The surface this nanobody covered was made largely of strands, bordered by loops and helices, with hydrophobic side chains lying among charged ones. It belonged to a DUF3846 domain-containing protein from Eubacteriales.

The target sequence was: MDVLNPYIIRALYVRPGEQPKEEFLNGTEAQMEDLVDGRIASIGVDEGICVIHNAFSDRLNMQENRSIYNETFYGPILVVGFDEFGNIISLSDDNFNYYENLLKL

The starting nanobody, numbered sequentially rather than by an antibody scheme, was: QVQLVESGGGLVQAGGSLRLSCAASGFTFSLLDTGWYRQAPGKQRELVAAITHAGITNYGDSVKGRFTISRGNAKNTVYLQMNSLSVEDTAVYYCARFWRFIGGTGSIEKYYYWGQGTQVTVSS

Structure prediction before any mutation:
């Protein structure tokens, strides 16, 4: 990764079997790879909201974590905002609170 | 502002090779997938090759074994190496960046951002 995001990114971090918690990302792929235990992929789950997850979570037999709108995620995940170009950005306070509540055990 | 710029198109004889480049500018950190699509006159735009952020590739049936998609070390540039070209490969080649999302029906859908295209012409 040749470019760092100069801003702290407010995210939700959710591990299987654990309650969601606040995580601050430094914008590096290395940090996100460490948090999800491997290569990263993303999928949009709502307007301006995406989930970052392990790209190979099913092939690695990772533990089932949460479902969002009928999509089931495996292994640790990050919930973040994204802009119209797919760049990750902080969750707003409202979205942070909404997804924290939605993903509580 | 993100901009996609294709280069490397042109005229080439059948059996020859070309390498297309797609450069994204105005970038910040992005997890988008990248693909090459093509459109010949009177035909629908079709997938040529795609590469995910994690590096997973897939190819259209008509180009498998002849074309290779790859990403540069900086991840701002994606290449399409085209070998064993034939007249049927003549088309405008478009770079696209896209992300996957869960649509209203629960199906996986894509949003695309398109480049302006580069012409590839294969002469016999």
């Amino acid at each position: 990764m040749d470019v760092l995001n100069p801003y702290i990114i407010r995210a939700l971090y959710v591990r299987p079997g654990e309650q969601p918690k606040e995580e601050f990302l430094n914008g590096t792929e290395a940090q996100m790879e460490d948090l999800v235990d491997g290569r990263i992929a993303s999928i949009g789950v709502d307007e301006g909201i995406c989930v970052i997850h392990n790209a190979f979570s099913d092939r690695l037999n990772m533990q089932e974590n949460r479902s969002i709108y009928n999509e089931t995620f495996y292994g640790p995940i990050l919930v973040v905002g994204f802009d119209e170009f797919g760049n990750i950005i902080s969750l707003s306070d409202d979205n942070f609170n909404y997804y924290e509540n939605l993903l509580k055990l | 502002q993100v901009q996609l710029v294709e280069s490397g198109g042109g005229l080439v004889q059948a059996g020859g090779s070309l390498r297309l480049s797609c450069a994204a500018s105005g970038f910040t950190f992005s997890l988008l997938d990248t693909g090459w699509y093509r459109q010949a006159p009177g035909k629908q735009r079709e997938l040529v090759a795609a590469i995910t952020h994690a590096g997973i590739t897939n190819y259209g049936d008509s180009v498998k074994g002849r074309f290779t998609i790859s990403r540069g070390n900086a991840k701002n540039t994606v290449y399409l190496q085209m070998n064993s070209l034939s007249v049927e490969d003549t088309a405008v080649y478009y770079c696209a960046r896209f992300w996957r999302f869960i649509g209203g029906t629960g199906s996986i859908e894509k949003y695309y951002y398109w480049g302006q295209g580069t012409q590839v012409t294969v002469s016999s």

Every structure and binding outcome here came from computation, not experiment.

At the outset, CDR1 lay against target I40, S42, I52 and G86 to I88, while CDR2 reached target E29, I40 and F56. CDR3 paired its backbone with target G44 and set aromatic rings against target F82 and F85. Each mutant was built on, and compared with, the best design so far, which I will call the parent.

With F27A in place, predicted binding stayed about level. Neither phenylalanine nor alanine at this CDR1 position kept a lasting contact with the target, which probably made the ring dispensable. Binder I102 slipped off target V45, and the starting design remained the parent.

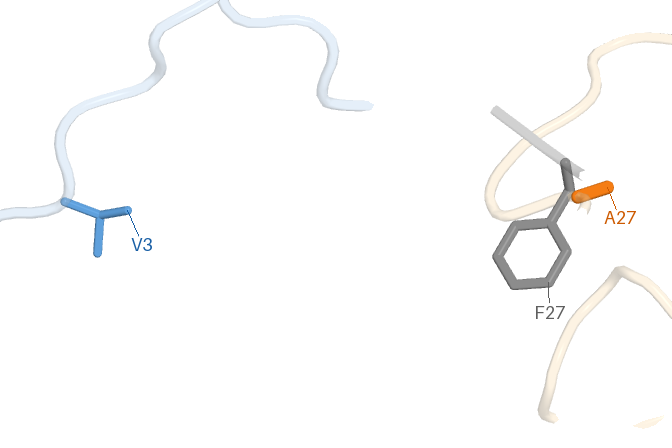
F27A near target V3, with the old side chain gray, the new one orange and the target blue. Each close-up shows one of several predicted models, with close polar atoms joined by dashes; the text goes by what most predictions agree on, which may be fewer bonds.

As far as modelled binding went, F29Q+S30R was neutral and was not kept. Binder Q29 rested on target I88, as the phenylalanine had, and added a hydrogen bond from its backbone to target N87. Binder S30 had only grazed target G86 and N87, and the arginine found no regular partner.

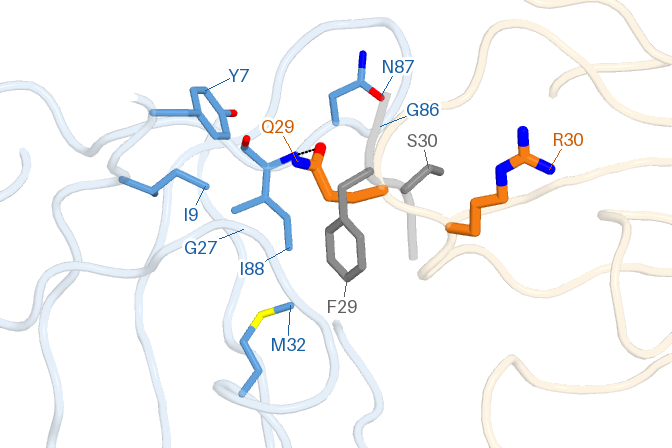
F29Q+S30R with target residues including G86, N87 and I88.

The mutant L32N+W99M+Y113H was predicted to reduce affinity and was dropped. In the parent, these positions covered target F82 and E84 to G86. The mutant could not be placed reliably, so its contacts were unknown. Less hydrophobic bulk against that patch was a plausible cause, though no single substitution could be blamed.

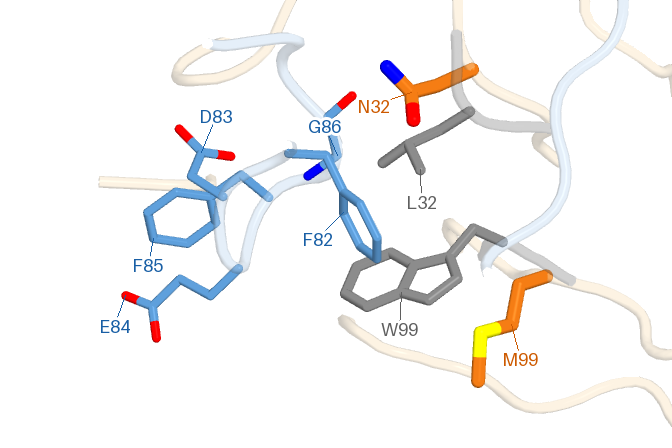
W99M and L32N laid onto the parent's pose, beside target F82 to G86.

Following T28D, computed binding was sharply reduced, and the parent stood. Binder T28 had hydrogen-bonded to target N87, whereas the aspartate mutant gave no trustworthy arrangement on the target. Aspartate trades a hydroxyl and a methyl for a negative charge, which this part of CDR1 may have tolerated poorly.

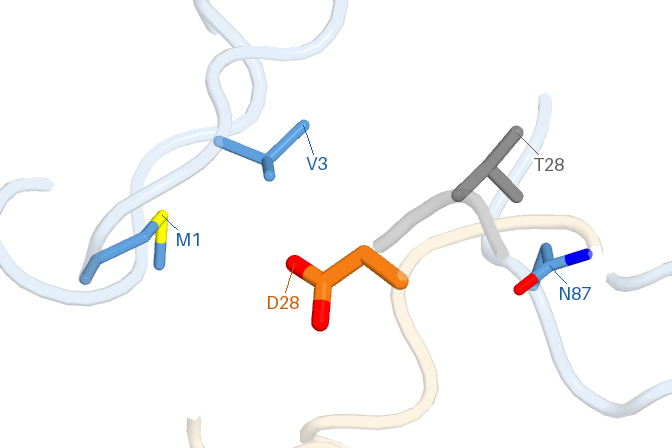
T28D laid onto the parent's pose, near target M1, V3 and N87.

F29L+L32M+F101Y was a predicted improvement and became the parent. Binder L29 kept the contact with target I88, reached target G27, and used its backbone to hydrogen-bond to target N87 and the backbone of I88. Perhaps leucine let the loop sit closer to that strand. Binder residue 32 shifted from target G86 to F85, Y101 lay on target G44 as F101 had, and I102 left target V45. The credit belonged to the substitutions jointly.

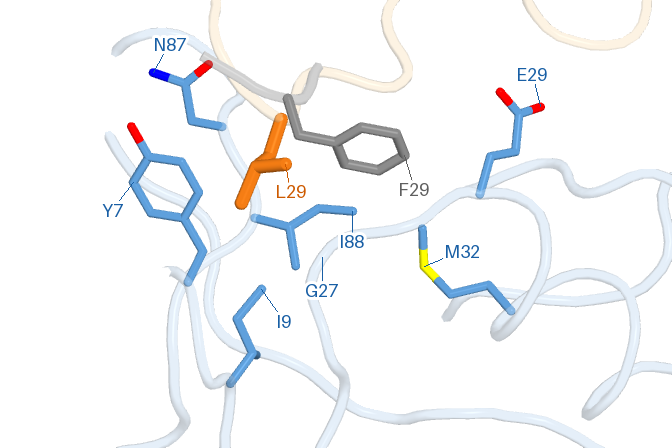
F29L with target residues including G27, N87 and I88.

Modelled with the target, T28Y+G106Q seemed a weaker binder and was set aside. Binder Y28 preserved the backbone hydrogen bond to target N87 and also leaned against that residue, while position 106 had no stable contact before or after. Binder L31 and W99 even gained contacts with target S42, so the contacts did not explain the decline.

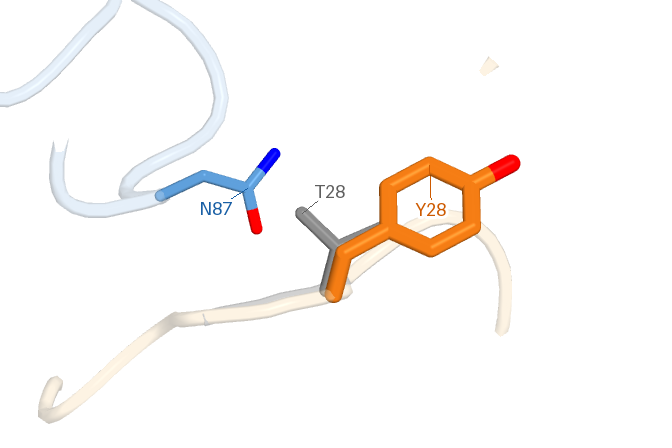
T28Y beside target N87.

With T28R+L29F in place, predicted binding fell steeply, and the parent was retained. Both new side chains reached target Y7, and binder R28 kept its backbone bond to target N87. Binder F29 still touched target G27 and I88 but lacked leucine's backbone hydrogen bonds. That loss may have mattered, although the arginine could also have contributed.

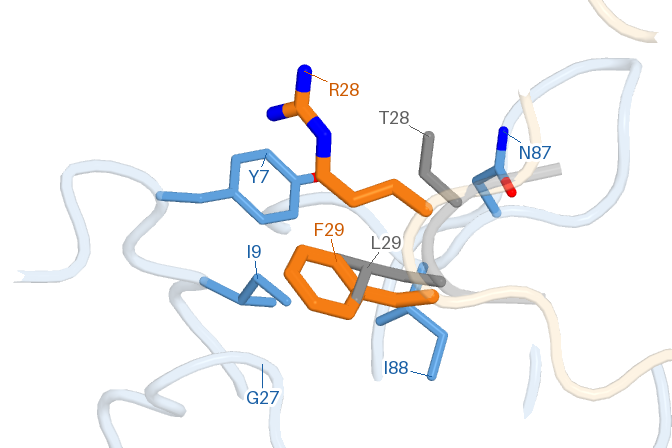
T28R+L29F with target Y7, I9, G27, N87 and I88.

For computed binding, Y101L was strongly detrimental, so tyrosine stayed. Either side chain lay against target G44, but a flat ring may cover the backbone exposed at a glycine better than a branched leucine can. Elsewhere, binder I102 regained target V45, while L29 lost its backbone pairing with target I88.

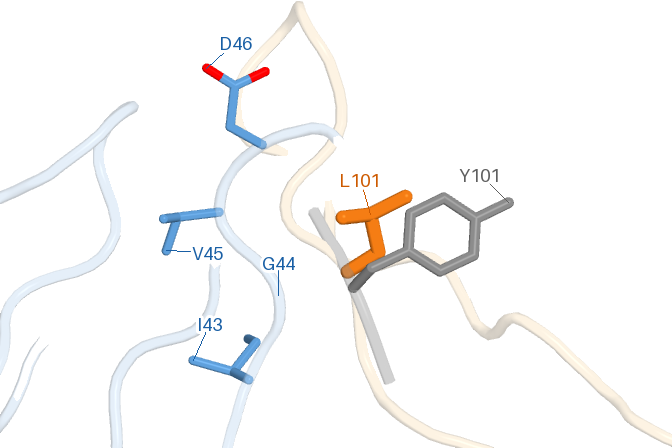
Y101L beside target I43, G44, V45 and D46.

G106L came out as affinity-reducing in the prediction and was not adopted. The CDR3 glycine had no steady partner, and leucine only brushed target D46 and E47. Binder K110 gained a salt bridge to target E47, among other new contacts, but the backbone bond between binder L29 and target I88 disappeared again, possibly outweighing those gains.

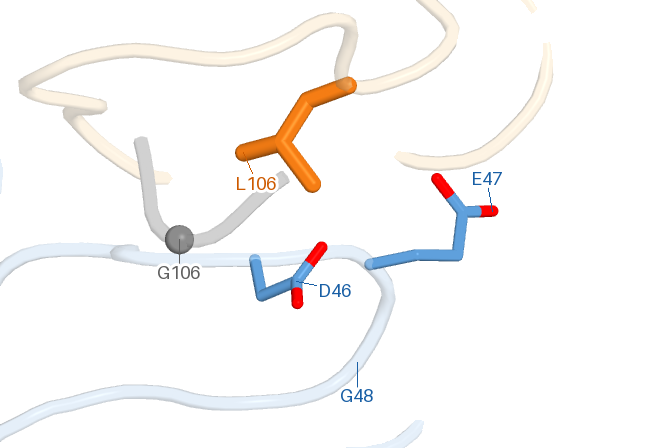
G106L near target D46, E47 and G48, with the parent laid onto the new pose.

Following S30N, predicted binding was enhanced, and this mutant became the parent. Serine had merely skimmed target F85 to N87, whereas asparagine hydrogen-bonded to N87, presumably helped by the longer reach of its amide. Binder L29 also picked up target M32, and I102 recovered target V45. In exchange, binder H53 left target I40, and Y113 lost its bond to the backbone of target E84.

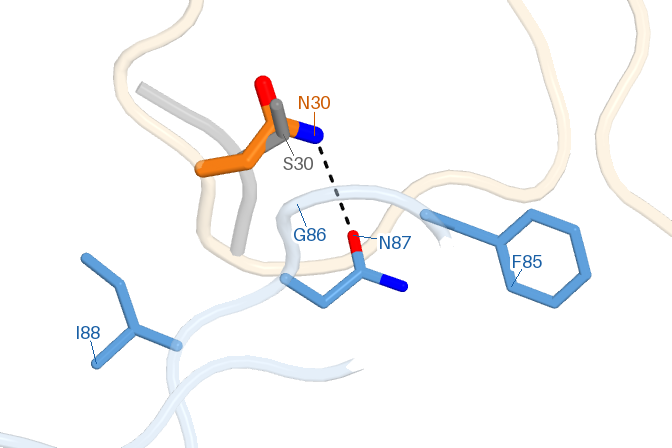
S30N beside target F85, G86, N87 and I88.

M32L+I56E was likely an improvement in modelled binding, and both substitutions were carried forward. Binder residue 32 made only glancing contact with target F85 and G86 either way. In CDR2, E56 still rested on target F56 and added a salt bridge to target R59, while binder N30 lost its bond to target N87. Glutamate offers both methylenes for packing and a charge for pairing, which made it the likelier contributor, though it was not tested alone.

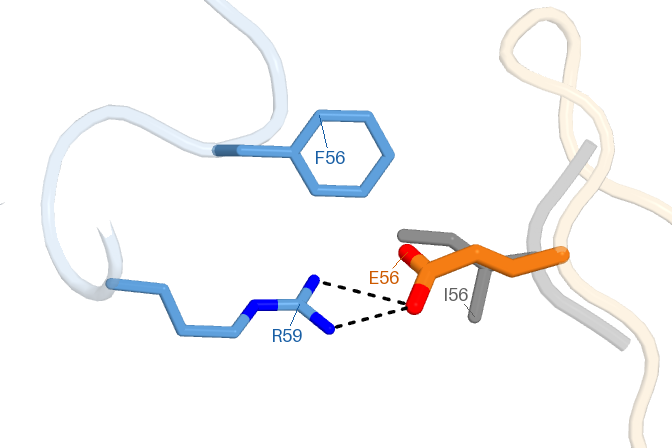
I56E with target F56 and R59.

In the modelled complex, L29F+N30S appeared to bind far more weakly, and it was discarded. Binder F29 held on to target I88 but lost the backbone pairing with it, along with the contacts to target G27 and M32. Position 30 touched the target only lightly with either residue. The larger ring may have fitted poorly, but its effect could not be separated from the serine's.

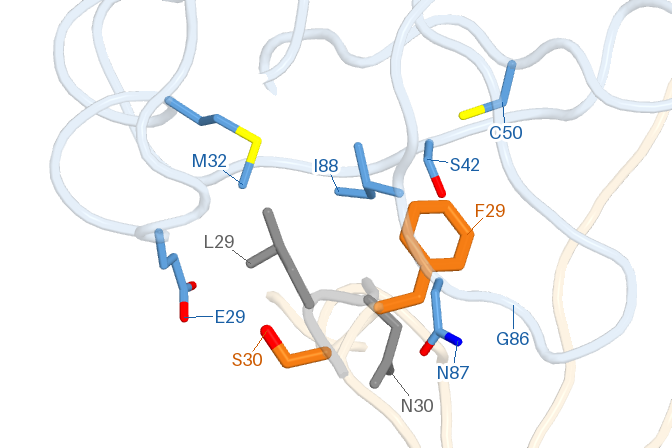
L29F+N30S with target residues including E29, M32, N87 and I88.

With T28S+N30I in place, expected binding dropped a long way, leaving the parent unchanged. Binder S28 touched target G86 instead of bonding to N87, and I30 pressed against target E29, M32, I40 and I88, where asparagine had made little contact. Meanwhile binder L29 lost target G27, M32 and its backbone bond to I88. The isoleucine seemed to compete with its neighbor for the same hydrophobic patch.

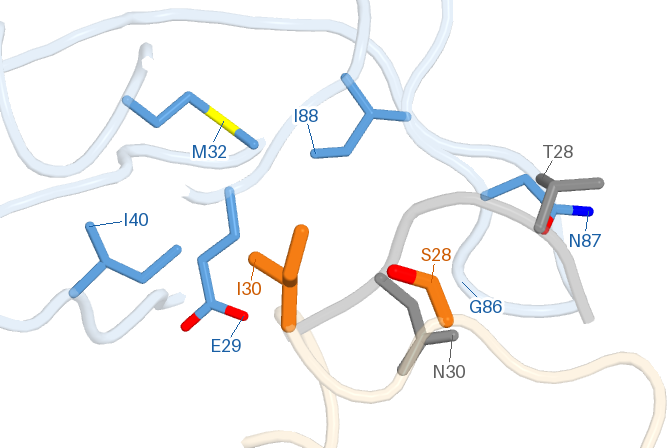
T28S+N30I with target residues including M32, I40, N87 and I88.

As for predicted affinity, L29I+L31S+H53Y was highly detrimental and went no further. Binder I29 touched target E29, M32 and I88 without the backbone pairing. Binder L31 had nestled among target I40, A41, S42, I52 and I88, and serine exchanged all that for hydrogen bonding to target E29. Binder Y53 kept histidine's bond to target E29 and added others to E33 and R39. The new polar contacts apparently could not replace the lost packing and pairing.

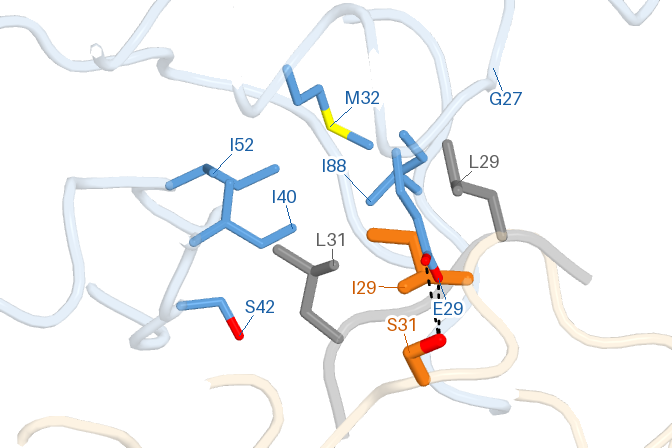
L29I and L31S with target residues including E29, I40, I52 and I88.

The mutant F27N+E56P was computed to lower affinity, so the parent held. Binder N27 made firmer contact with target N87 than phenylalanine had, but T28 lost its bond there and W99 came away from target F85 and G86. Proline still touched target F56 yet had no charge to offer target R59, which plausibly accounted for part of the loss.

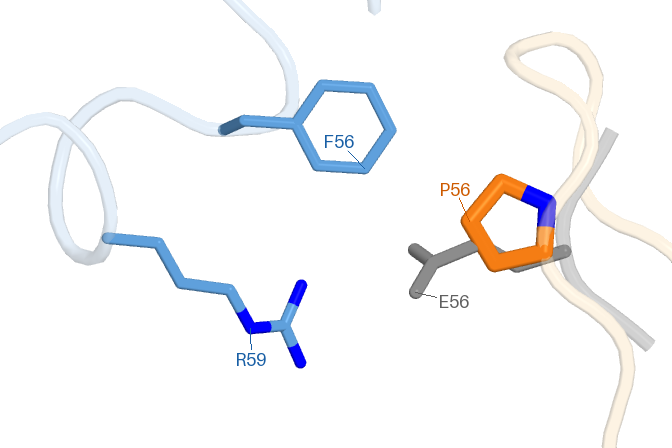
E56P with target F56 and R59.

Following Y113G, modelled binding was greatly reduced, and the substitution was rejected. The tyrosine had lain against target F85, while glycine kept no contact. New interactions elsewhere, including binder Y101 with target F82 and Y112 with target E84, did not compensate. Removing the ring probably uncovered F85 and may also have loosened the base of CDR3.

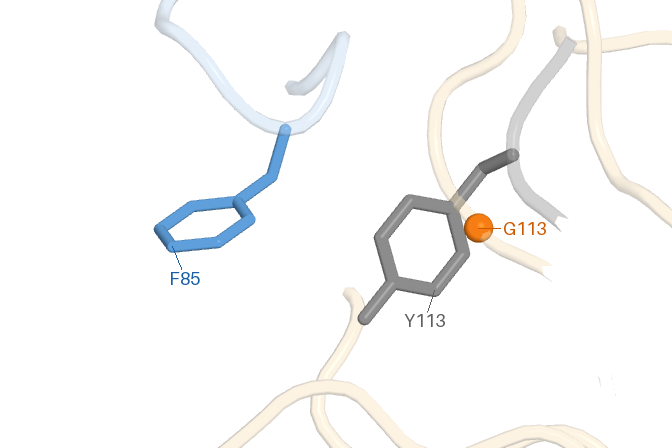
Y113G beside target F85.

The best design overall therefore carried F29L+S30N+I56E+F101Y, with binder position 32 back at leucine. It was predicted to bind far better than the start, and its interface was modelled with confidence.

Its sequence was: QVQLVESGGGLVQAGGSLRLSCAASGFTLNLLDTGWYRQAPGKQRELVAAITHAGETNYGDSVKGRFTISRGNAKNTVYLQMNSLSVEDTAVYYCARFWRYIGGTGSIEKYYYWGQGTQVTVSS

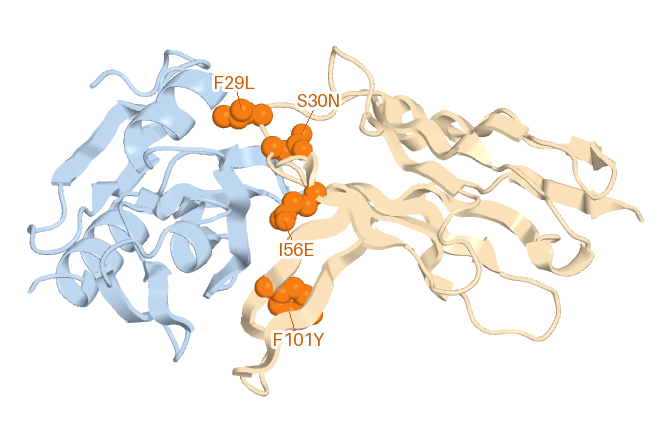
The whole final complex, with the target pale blue, the binder pale orange and the side chains that differ from the start as orange spheres.

So what did this target want from a binder? In CDR1, the predictions favored leucine at 29, packed against target G27, M32 and I88 and paired with the I88 backbone, and leucine at 31 in the hydrophobic patch around target I40 and I52. Beside them they favored modest, neutral polar residues near target N87: threonine at 28 and asparagine at 30. In CDR2, the preferred design offered glutamate at 56 to target F56 and R59, while binder H53 and framework K75 engaged target E29. In CDR3, it placed aromatic W99 and Y113 on the patch formed by target F82 and F85, and Y101 over target G44, whose backbone paired with binder R100 and I102.

The predictions argued most directly against aspartate at binder position 28, leucine at 101 or 106, and glycine at 113, since each was tried alone. Combined mutants also cautioned against phenylalanine or isoleucine at 29, isoleucine at 30, serine at 31 and proline at 56. Above all, they disfavored gaining new contacts at the expense of the packing and backbone pairing around target I88.